# Mutating a nanobody against cystatin-B

The target is cystatin-B from Neopterygii: MSLCGGTSDVKEANEKVQQICDNVKEHAEQKANKKFDVFQARSYKTQVVAGTNYFIKVHVGGDEHVHLRVHEQLPHAGGKLELSNIQTSKSHQDPVEYF

The starting nanobody, numbered sequentially rather than by an antibody scheme: QVQLQESGGGLVQAGGSLRLSCAASGNTSLITYMGWYRQAPGKERELVASINDEGNAYYADSVKGRFTISRDNAKNTVYLQMNSLKPEDTAVYYCAAFAPRIGPFSSYGPGVNIYWGQGTQVTVSS

Structure prediction before any mutation:
């Protein structure tokens, strides 16, 4: 049996991840106490819980990024998305991490 | 708007197999979960299986080990492989797709829309 030498579990953002970000954008602005004219998902990773946690790097203008933690409920719980945490003042070089 | 088209239902003897398919069209970039619900006569519609675009699958206890859900994201199609079928599996099977809404701010988010197919009959004879 060969070892699976996977790449990092970080993936490039796609339209669905951008939709997740747009769903929680106003909550993110409230937590960061600023309006984001640019809010473009770049990359993400996931964690299986009761549902799914998404950890998303989002470009917000210039070199400034924020990292979002968004929880996606299981379907029988309603399938809703909740912004559960935010990290501000990130750069493009800051890796997406669990938090 | 999302449209869902099921196929693959029919009549099968107990112990047999069927494979259901559901293709999504329209604004499919919005879809996070796809899955299958079923409704037998006189019973409430119940979740059978679901899968998100990351491949995380969930099953009702009554079908674990017999049914397998899979998803082809490129085709926006979900499949339900149903093995070892029992008469108790007789029902109309509905495809469902979940899509987050974009809307006014709320601490709980704007919620989700759920889209339904028209259903496909599965009949398992003893």
């Amino acid at each position: 049996m060969s070892l699976c030498g996977g790449t990092s579990d970080v993936k490039e953002a796609n339209e669905k991840v951008q939709q997740i970000c747009d769903n929680v954008k106003e909550h993110a602005e409230q937590k960061a106490n600023k309006k984001f004219d640019v809010f473009q998902a770049r990359s993400y990773k996931t964690q299986v819980v009761a549902g799914t946690n998404y950890f998303i790097k989002v470009h917000v203008g210039g070199d400034e990024h924020v990292h979002l933690r968004v929880h996606e409920q299981l379907p029988h719980a309603g399938g809703k998305l909740e912004l559960s945490n935010i990290q501000t003042s990130k750069s493009h070089q800051d890796p997406v991490e669990y938090f | 708007q999302v449209q869902l088209q099921e196929s693959g239902g029919g009549l099968v003897q107990a112990g047999g197999s069927l494979r259901l398919s559901c293709a999504a069209s329209g604004n499919t970039s919005l879809i996070t979960y796809m899955g299958w619900y079923r409704q037998a006569p006189g019973k409430e519609r119940e979740l059978v299986a679901s899968i998100n675009d990351e491949g995380n699958a969930y099953y009702a206890d009554s079908v674990k080990g017999r049914f397998t859900i899979s998803r082809d994201n490129a085709k926006n199609t979900v499949y339900l492989q149903m093995n070892s079928l029992k008469p108790e599996d007789t029902a109309v099977y509905y495809c469902a797709a979940f899509a987050p809404r974009i809307g006014p701010f709320s601490s709980y988010g704007p919620g989700v829309n759920i889209y339904w197919g028209q259903g496909t009959q599965v009949t398992v004879s003893s």

Every structure and binding outcome here is a computational prediction, not a measurement.

## Candidate 1

P110→Y, in the nanobody's CDR3, leaves predicted binding about the same. Swapping a rigid proline for an aromatic yields no reliable pose, and the starting design has none either, so there are no contacts to compare. The start remains the parent, the best design so far.

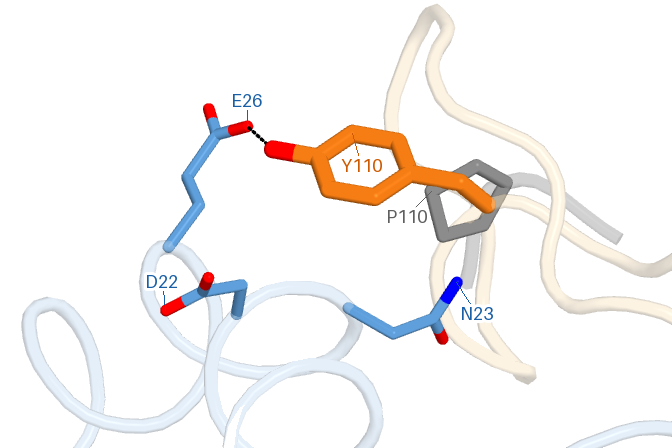
P110→Y near target D22, N23 and E26, with old side chains gray, new ones orange and target residues blue in all close-ups. Here and below, any dashes link polar atoms that lie close in one sampled model; the description keeps to bonds found in a majority of the models.

## Candidate 2

With F98→W/P100→V/F105→P, all in CDR3, predicted binding is much stronger. A credible pose emerges: W98 rests on target P75, V100 sits against Q19 and I20 of the target helix, and P105 grazes D22 and E26. Nonpolar packing and a reshaped loop may both contribute, but no mutation can be credited alone. This becomes the parent.

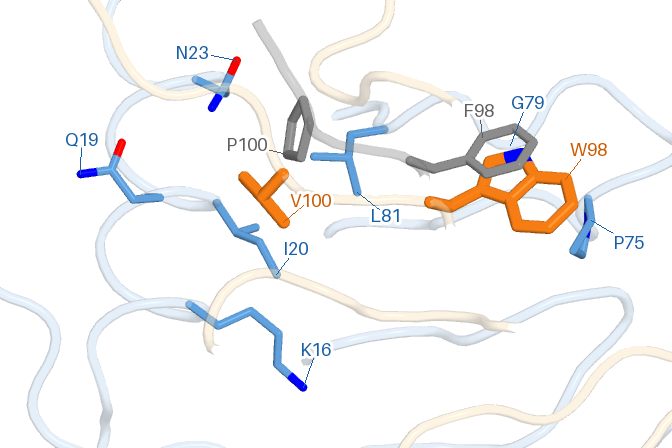
P100→V and F98→W with target Q19, I20, P75 and neighbors.

## Candidate 3

V100→P/S106→G/Y108→D has a strongly negative predicted effect, and the pose becomes unreliable. In the parent's CDR3, V100 packs against target Q19 and I20, S106 brushes N23, and Y108 hydrogen-bonds to Q30. Proline restricts the backbone while glycine loosens it, so the loop may no longer fit the helix.

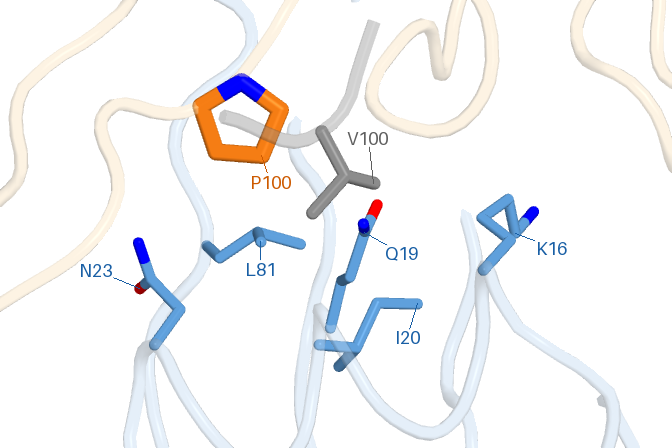
V100→P with target K16, Q19, I20, N23 and L81.

## Candidate 4

The L30→Q/Y33→E/S107→K candidate is predicted to bind far more weakly, again without a trustworthy pose. In CDR1, L30 had covered target E15, K16 and Q19, while Y33 hydrogen-bonded to T52 and lay against E72 and P75. CDR3's S107 had touched target E26. Plausible costs include lost hydrophobic surface and a negative charge beside target E72.

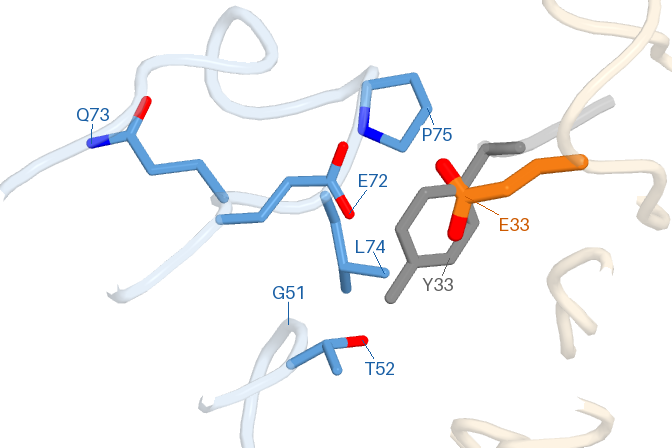
Y33→E among target T52, E72, P75 and neighbors.

## Candidate 5

Y33→F weakens the modelled interaction. The ring still packs against target E72 and P75 and adds L74, but without a hydroxyl it cannot hydrogen-bond to target T52. The nanobody's Y108 also loses its bond to target Q30. Ring packing apparently does not make up the difference here, and the parent stays.

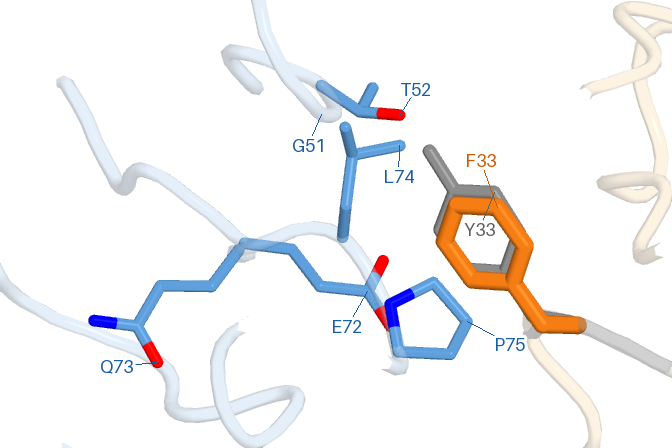
Y33→F with target T52, E72, L74 and P75.

## Candidate 6

For N56→T in CDR2, the predicted effect is negative. Both side chains only skim V48 on a target strand, so the local contacts offer no explanation. Farther away, the nanobody's S107 loses its packing on target E26.

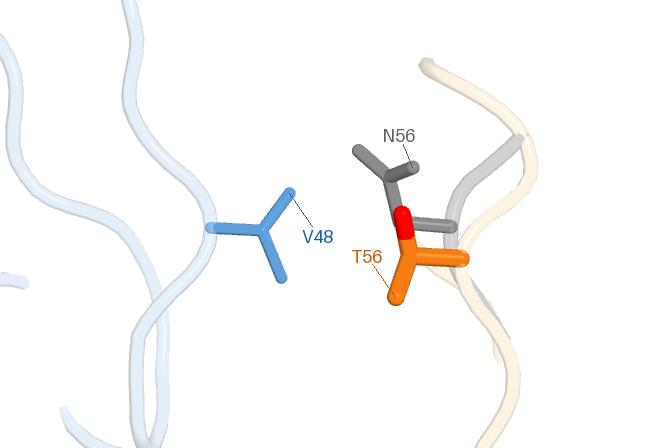
N56→T beside target V48.

## Candidate 7

E54→M/V112→I makes predicted binding stronger. In CDR2, M54 keeps packing on target T46 but gives up the glutamate's hydrogen bond to it and salt bridge with K11. In CDR3, the larger I112 extends from target L81 to G79 and K80, and V100 gains contact with K16.

Exposed salt bridges often contribute little because water competes for both charges, so extra packing may outweigh the loss. Both mutations carry forward, their separate contributions unknown.

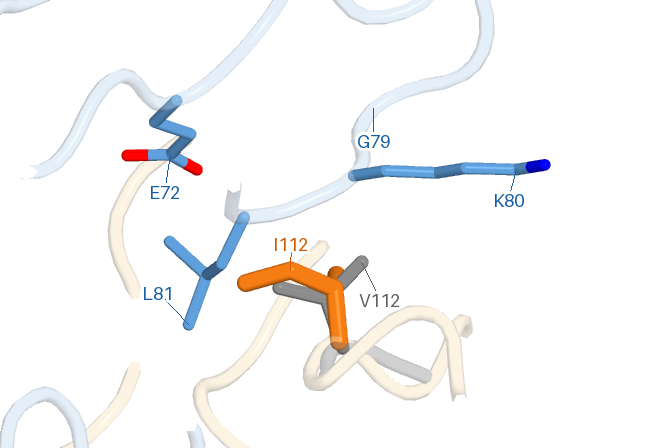
V112→I with target E72, G79, K80 and L81.

## Candidate 8

With W98→Y, the nanobody is predicted to bind more tightly. Tyrosine retains the contact with target P75 and adds G79, although the nanobody's I112 slips off target K80. Glycine has no side chain, and the smaller ring may settle more easily against that stretch of backbone. This is the new parent.

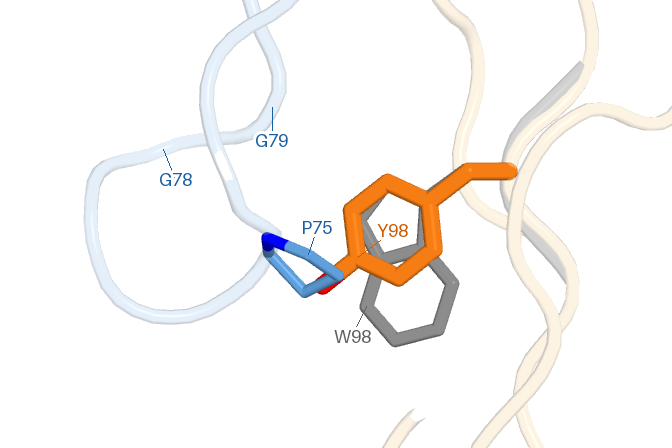
W98→Y with target P75, G78 and G79.

## Candidate 9

Y108→S/P110→S leaves the modelled interaction essentially unchanged, so neither is kept. Y108 now only grazes target E26, and serine there makes no lasting contact. Like proline, S110 packs on target K80 and forms a backbone-to-backbone hydrogen bond with L81, which needs no particular side chain.

Elsewhere, the nanobody's N52 gains a hydrogen bond to target T52, P105 shifts from target K25 to N23, and S107 lets go of target H27.

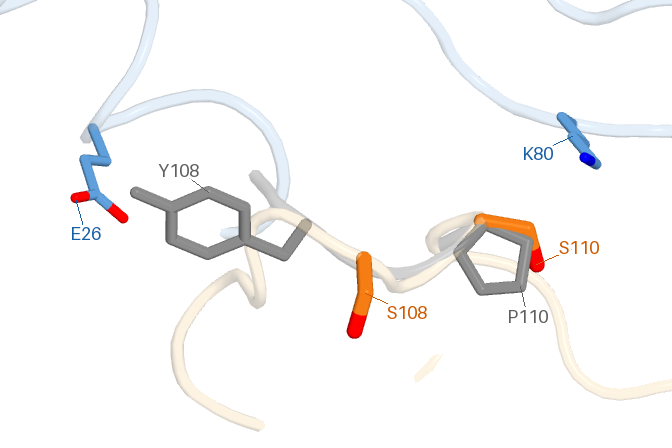
P110→S and Y108→S with target E26 and K80.

## Candidate 10

The predicted effect of Y33→F/Y98→W/P110→S is about neutral, and the parent stands. F33 loses the bond to target T52, W98 loses G79, and S110 preserves the proline's contacts. The nanobody also drops S50's packing on target P75 and S107's bond to H27. Given candidates 5 and 8, the tie is surprising, and these contacts do not account for it.

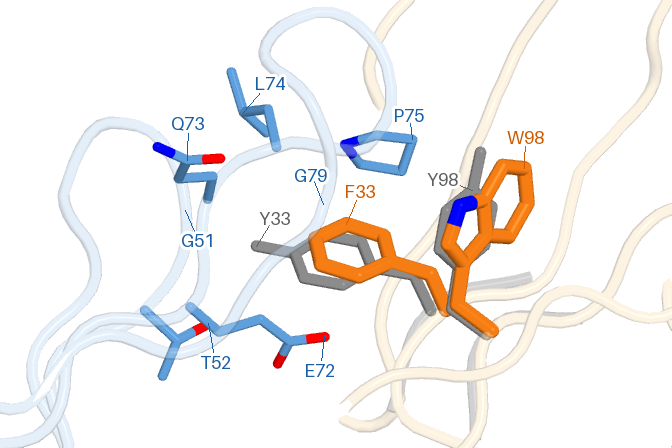
Y33→F and Y98→W with target T52, E72, P75, G79 and neighbors.

## Candidate 11

Y33→F/P110→S also gives no real change in predicted binding and is set aside. F33 keeps its ring packing but not the bond to target T52, while S110 still holds K80 and L81. The nanobody's S29, T32 and M54 lose contacts with target E15, K16 and T46, respectively, at no evident net cost.

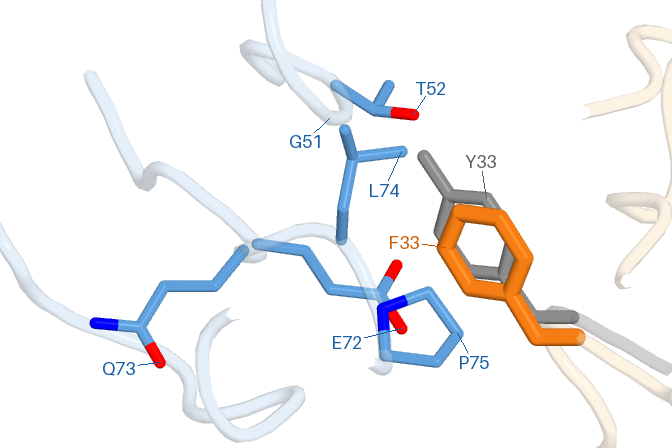
Y33→F with target T52, E72, L74 and P75.

## Candidate 12

The modelled interaction gets weaker with S50→D/N52→T/S107→T. In CDR2, S50 packed on target P75, whereas D50 only brushes P75 and H76; position 52 hardly reaches target T52 either way. T107 loses serine's packing on target H27 and hydrogen bond to its backbone. The nanobody's Y33, Y98 and P110 also shed contacts with the target's L74–K80 stretch.

A charge beside proline, or a branched side chain against the helix, may fit less well than a small serine.

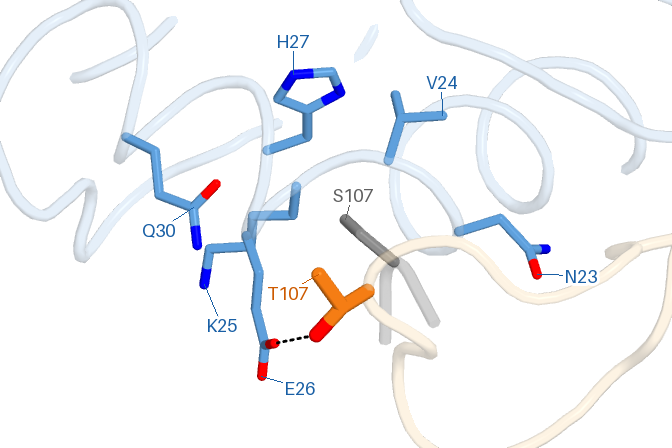
S107→T with target N23, E26, H27 and neighbors.

## Candidate 13

L30→F/Y98→V sharply weakens predicted binding. F30 touches the same target residues as leucine, while V98 keeps P75 but loses G79. The nanobody's Y37 gains target P75 and H76, and M54 gains K11, but S29, S50 and I102 lose their contacts with E15, P75 and Q19. Valine may be too short to replace the ring, though F30 could share the blame.

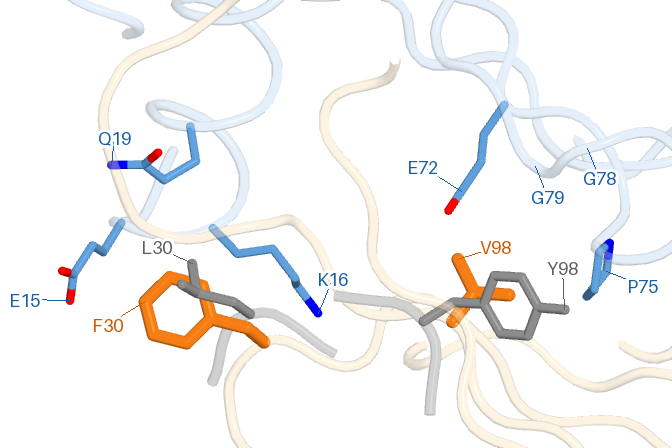
L30→F and Y98→V with target E15, K16, Q19, P75 and G79.

## Candidate 14

Y33→F, now alone on the current parent, has a strongly negative predicted effect. Ring packing survives, but the bond to target T52 goes, as do the nanobody's T32 contact with K16 and S107 bond to H27.

This mutation loses both times it appears alone, yet ties both times it accompanies P110→S. The hydroxyl therefore seems valuable in a context-dependent way; the contacts do not show how S110 might compensate.

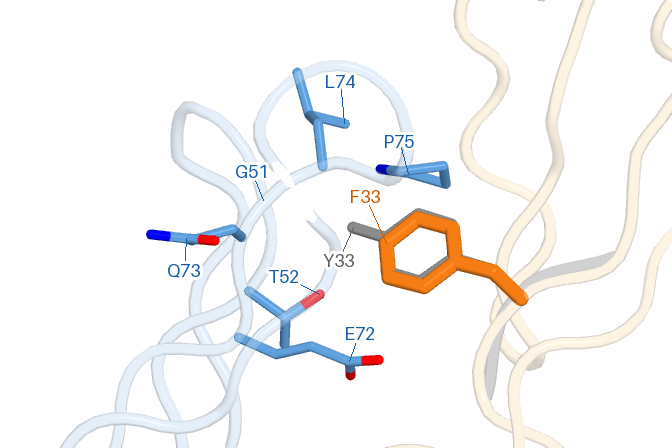
Y33→F with target T52, E72, L74 and P75.

## Candidate 15

With V100→S/P105→A, predicted binding is far weaker and no dependable pose remains. The parent's V100 lies against target K16, Q19 and I20, and P105 against D22 and K25. Serine removes hydrophobic surface and alanine frees the backbone, either of which could unseat CDR3 from the helix.

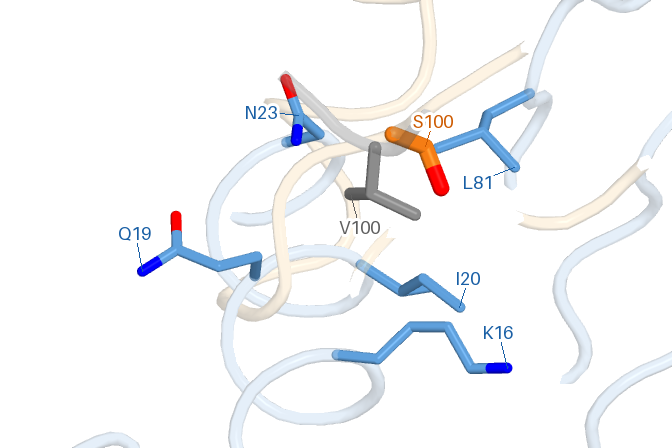
V100→S, laid onto the parent's pose, with target K16, Q19, I20, N23 and L81.

## Candidate 16

The M54→E/P110→R candidate is predicted to bind more weakly. E54 recovers the salt bridge with target K11 and hydrogen bond to T46. R110 keeps the backbone bond to target L81 but stops packing on K80, perhaps through charge repulsion. The nanobody's Y33 also leaves target L74, and S107 leaves H27. Restoring a salt bridge is not enough to offset the other changes.

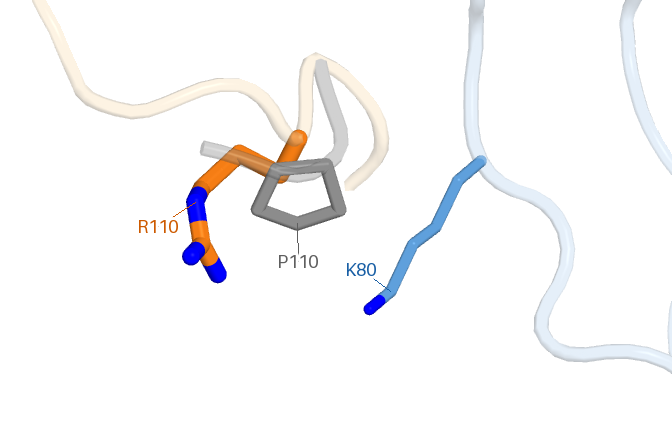
P110→R beside target K80.

## Candidate 17

For D53→W/I112→R, the modelled interaction gets much weaker. In CDR2, W53 trades a salt bridge with target K16 for packing on K16, Y44 and Y54, plus a hydrogen bond to Y54. R112 makes no stable contact where isoleucine covered target G79 and L81. The nanobody's Y33, V100 and P105 lose some packing too. The tryptophan's new contacts apparently cannot repay these losses, though either mutation could be responsible.

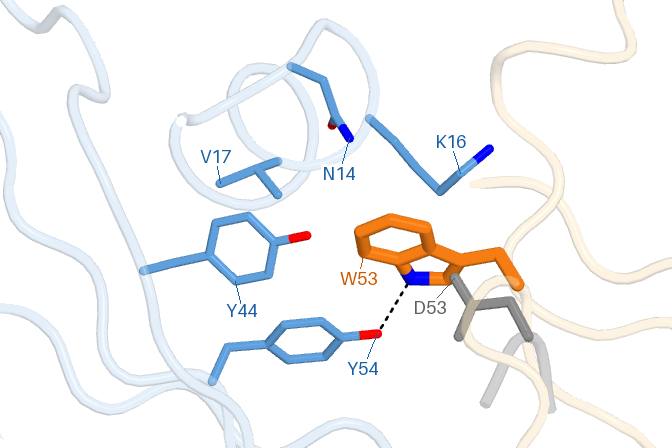
D53→W with target K16, Y44, Y54 and neighbors.

## What this target wants

The best design is candidate 8, carrying E54→M/F98→Y/P100→V/F105→P/V112→I. Its predicted binding is far stronger than the start's, with moderate confidence in the interface.

Final sequence: QVQLQESGGGLVQAGGSLRLSCAASGNTSLITYMGWYRQAPGKERELVASINDMGNAYYADSVKGRFTISRDNAKNTVYLQMNSLKPEDTAVYYCAAYAVRIGPPSSYGPGINIYWGQGTQVTVSS

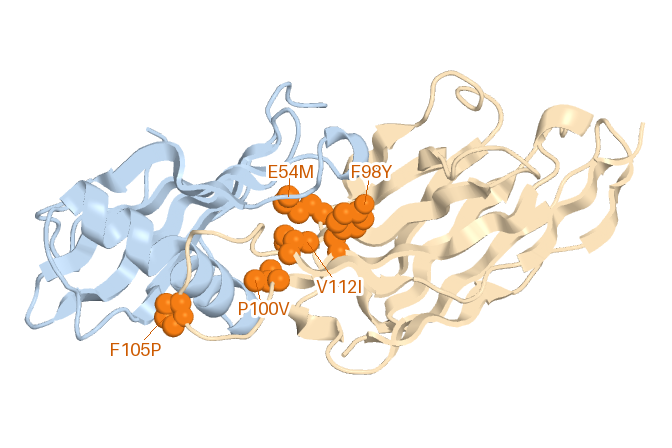
The final complex, with the target pale blue, the nanobody pale orange and side chains that differ from the start as orange spheres.

Along the target's E15–H27 helix, the predictions favor compact nonpolar side chains, the nanobody's L30, V100 and P105, supported by D53's salt bridge with K16 and a small S107 at H27. Around target P75, they favor tyrosines: Y33, whose hydroxyl reaches target T52, and Y98, which also covers G79. Both have support from single mutations, as does N56, whereas the other preferences are inferred from combinations.

At target G79–L81, the models favor a hydrophobic I112 and a backbone hydrogen bond from position 110, where proline or serine serves. Against target T46, uncharged M54 appears sufficient, and the nanobody's Y108 looks replaceable.

The predictions argue against removing Y33's hydroxyl alone, shrinking position 98 to valine, putting proline or serine at 100, or introducing charges at 33, 50, 110 or 112. An added salt bridge or aromatic contact is no guarantee of stronger predicted binding when existing packing is lost alongside it.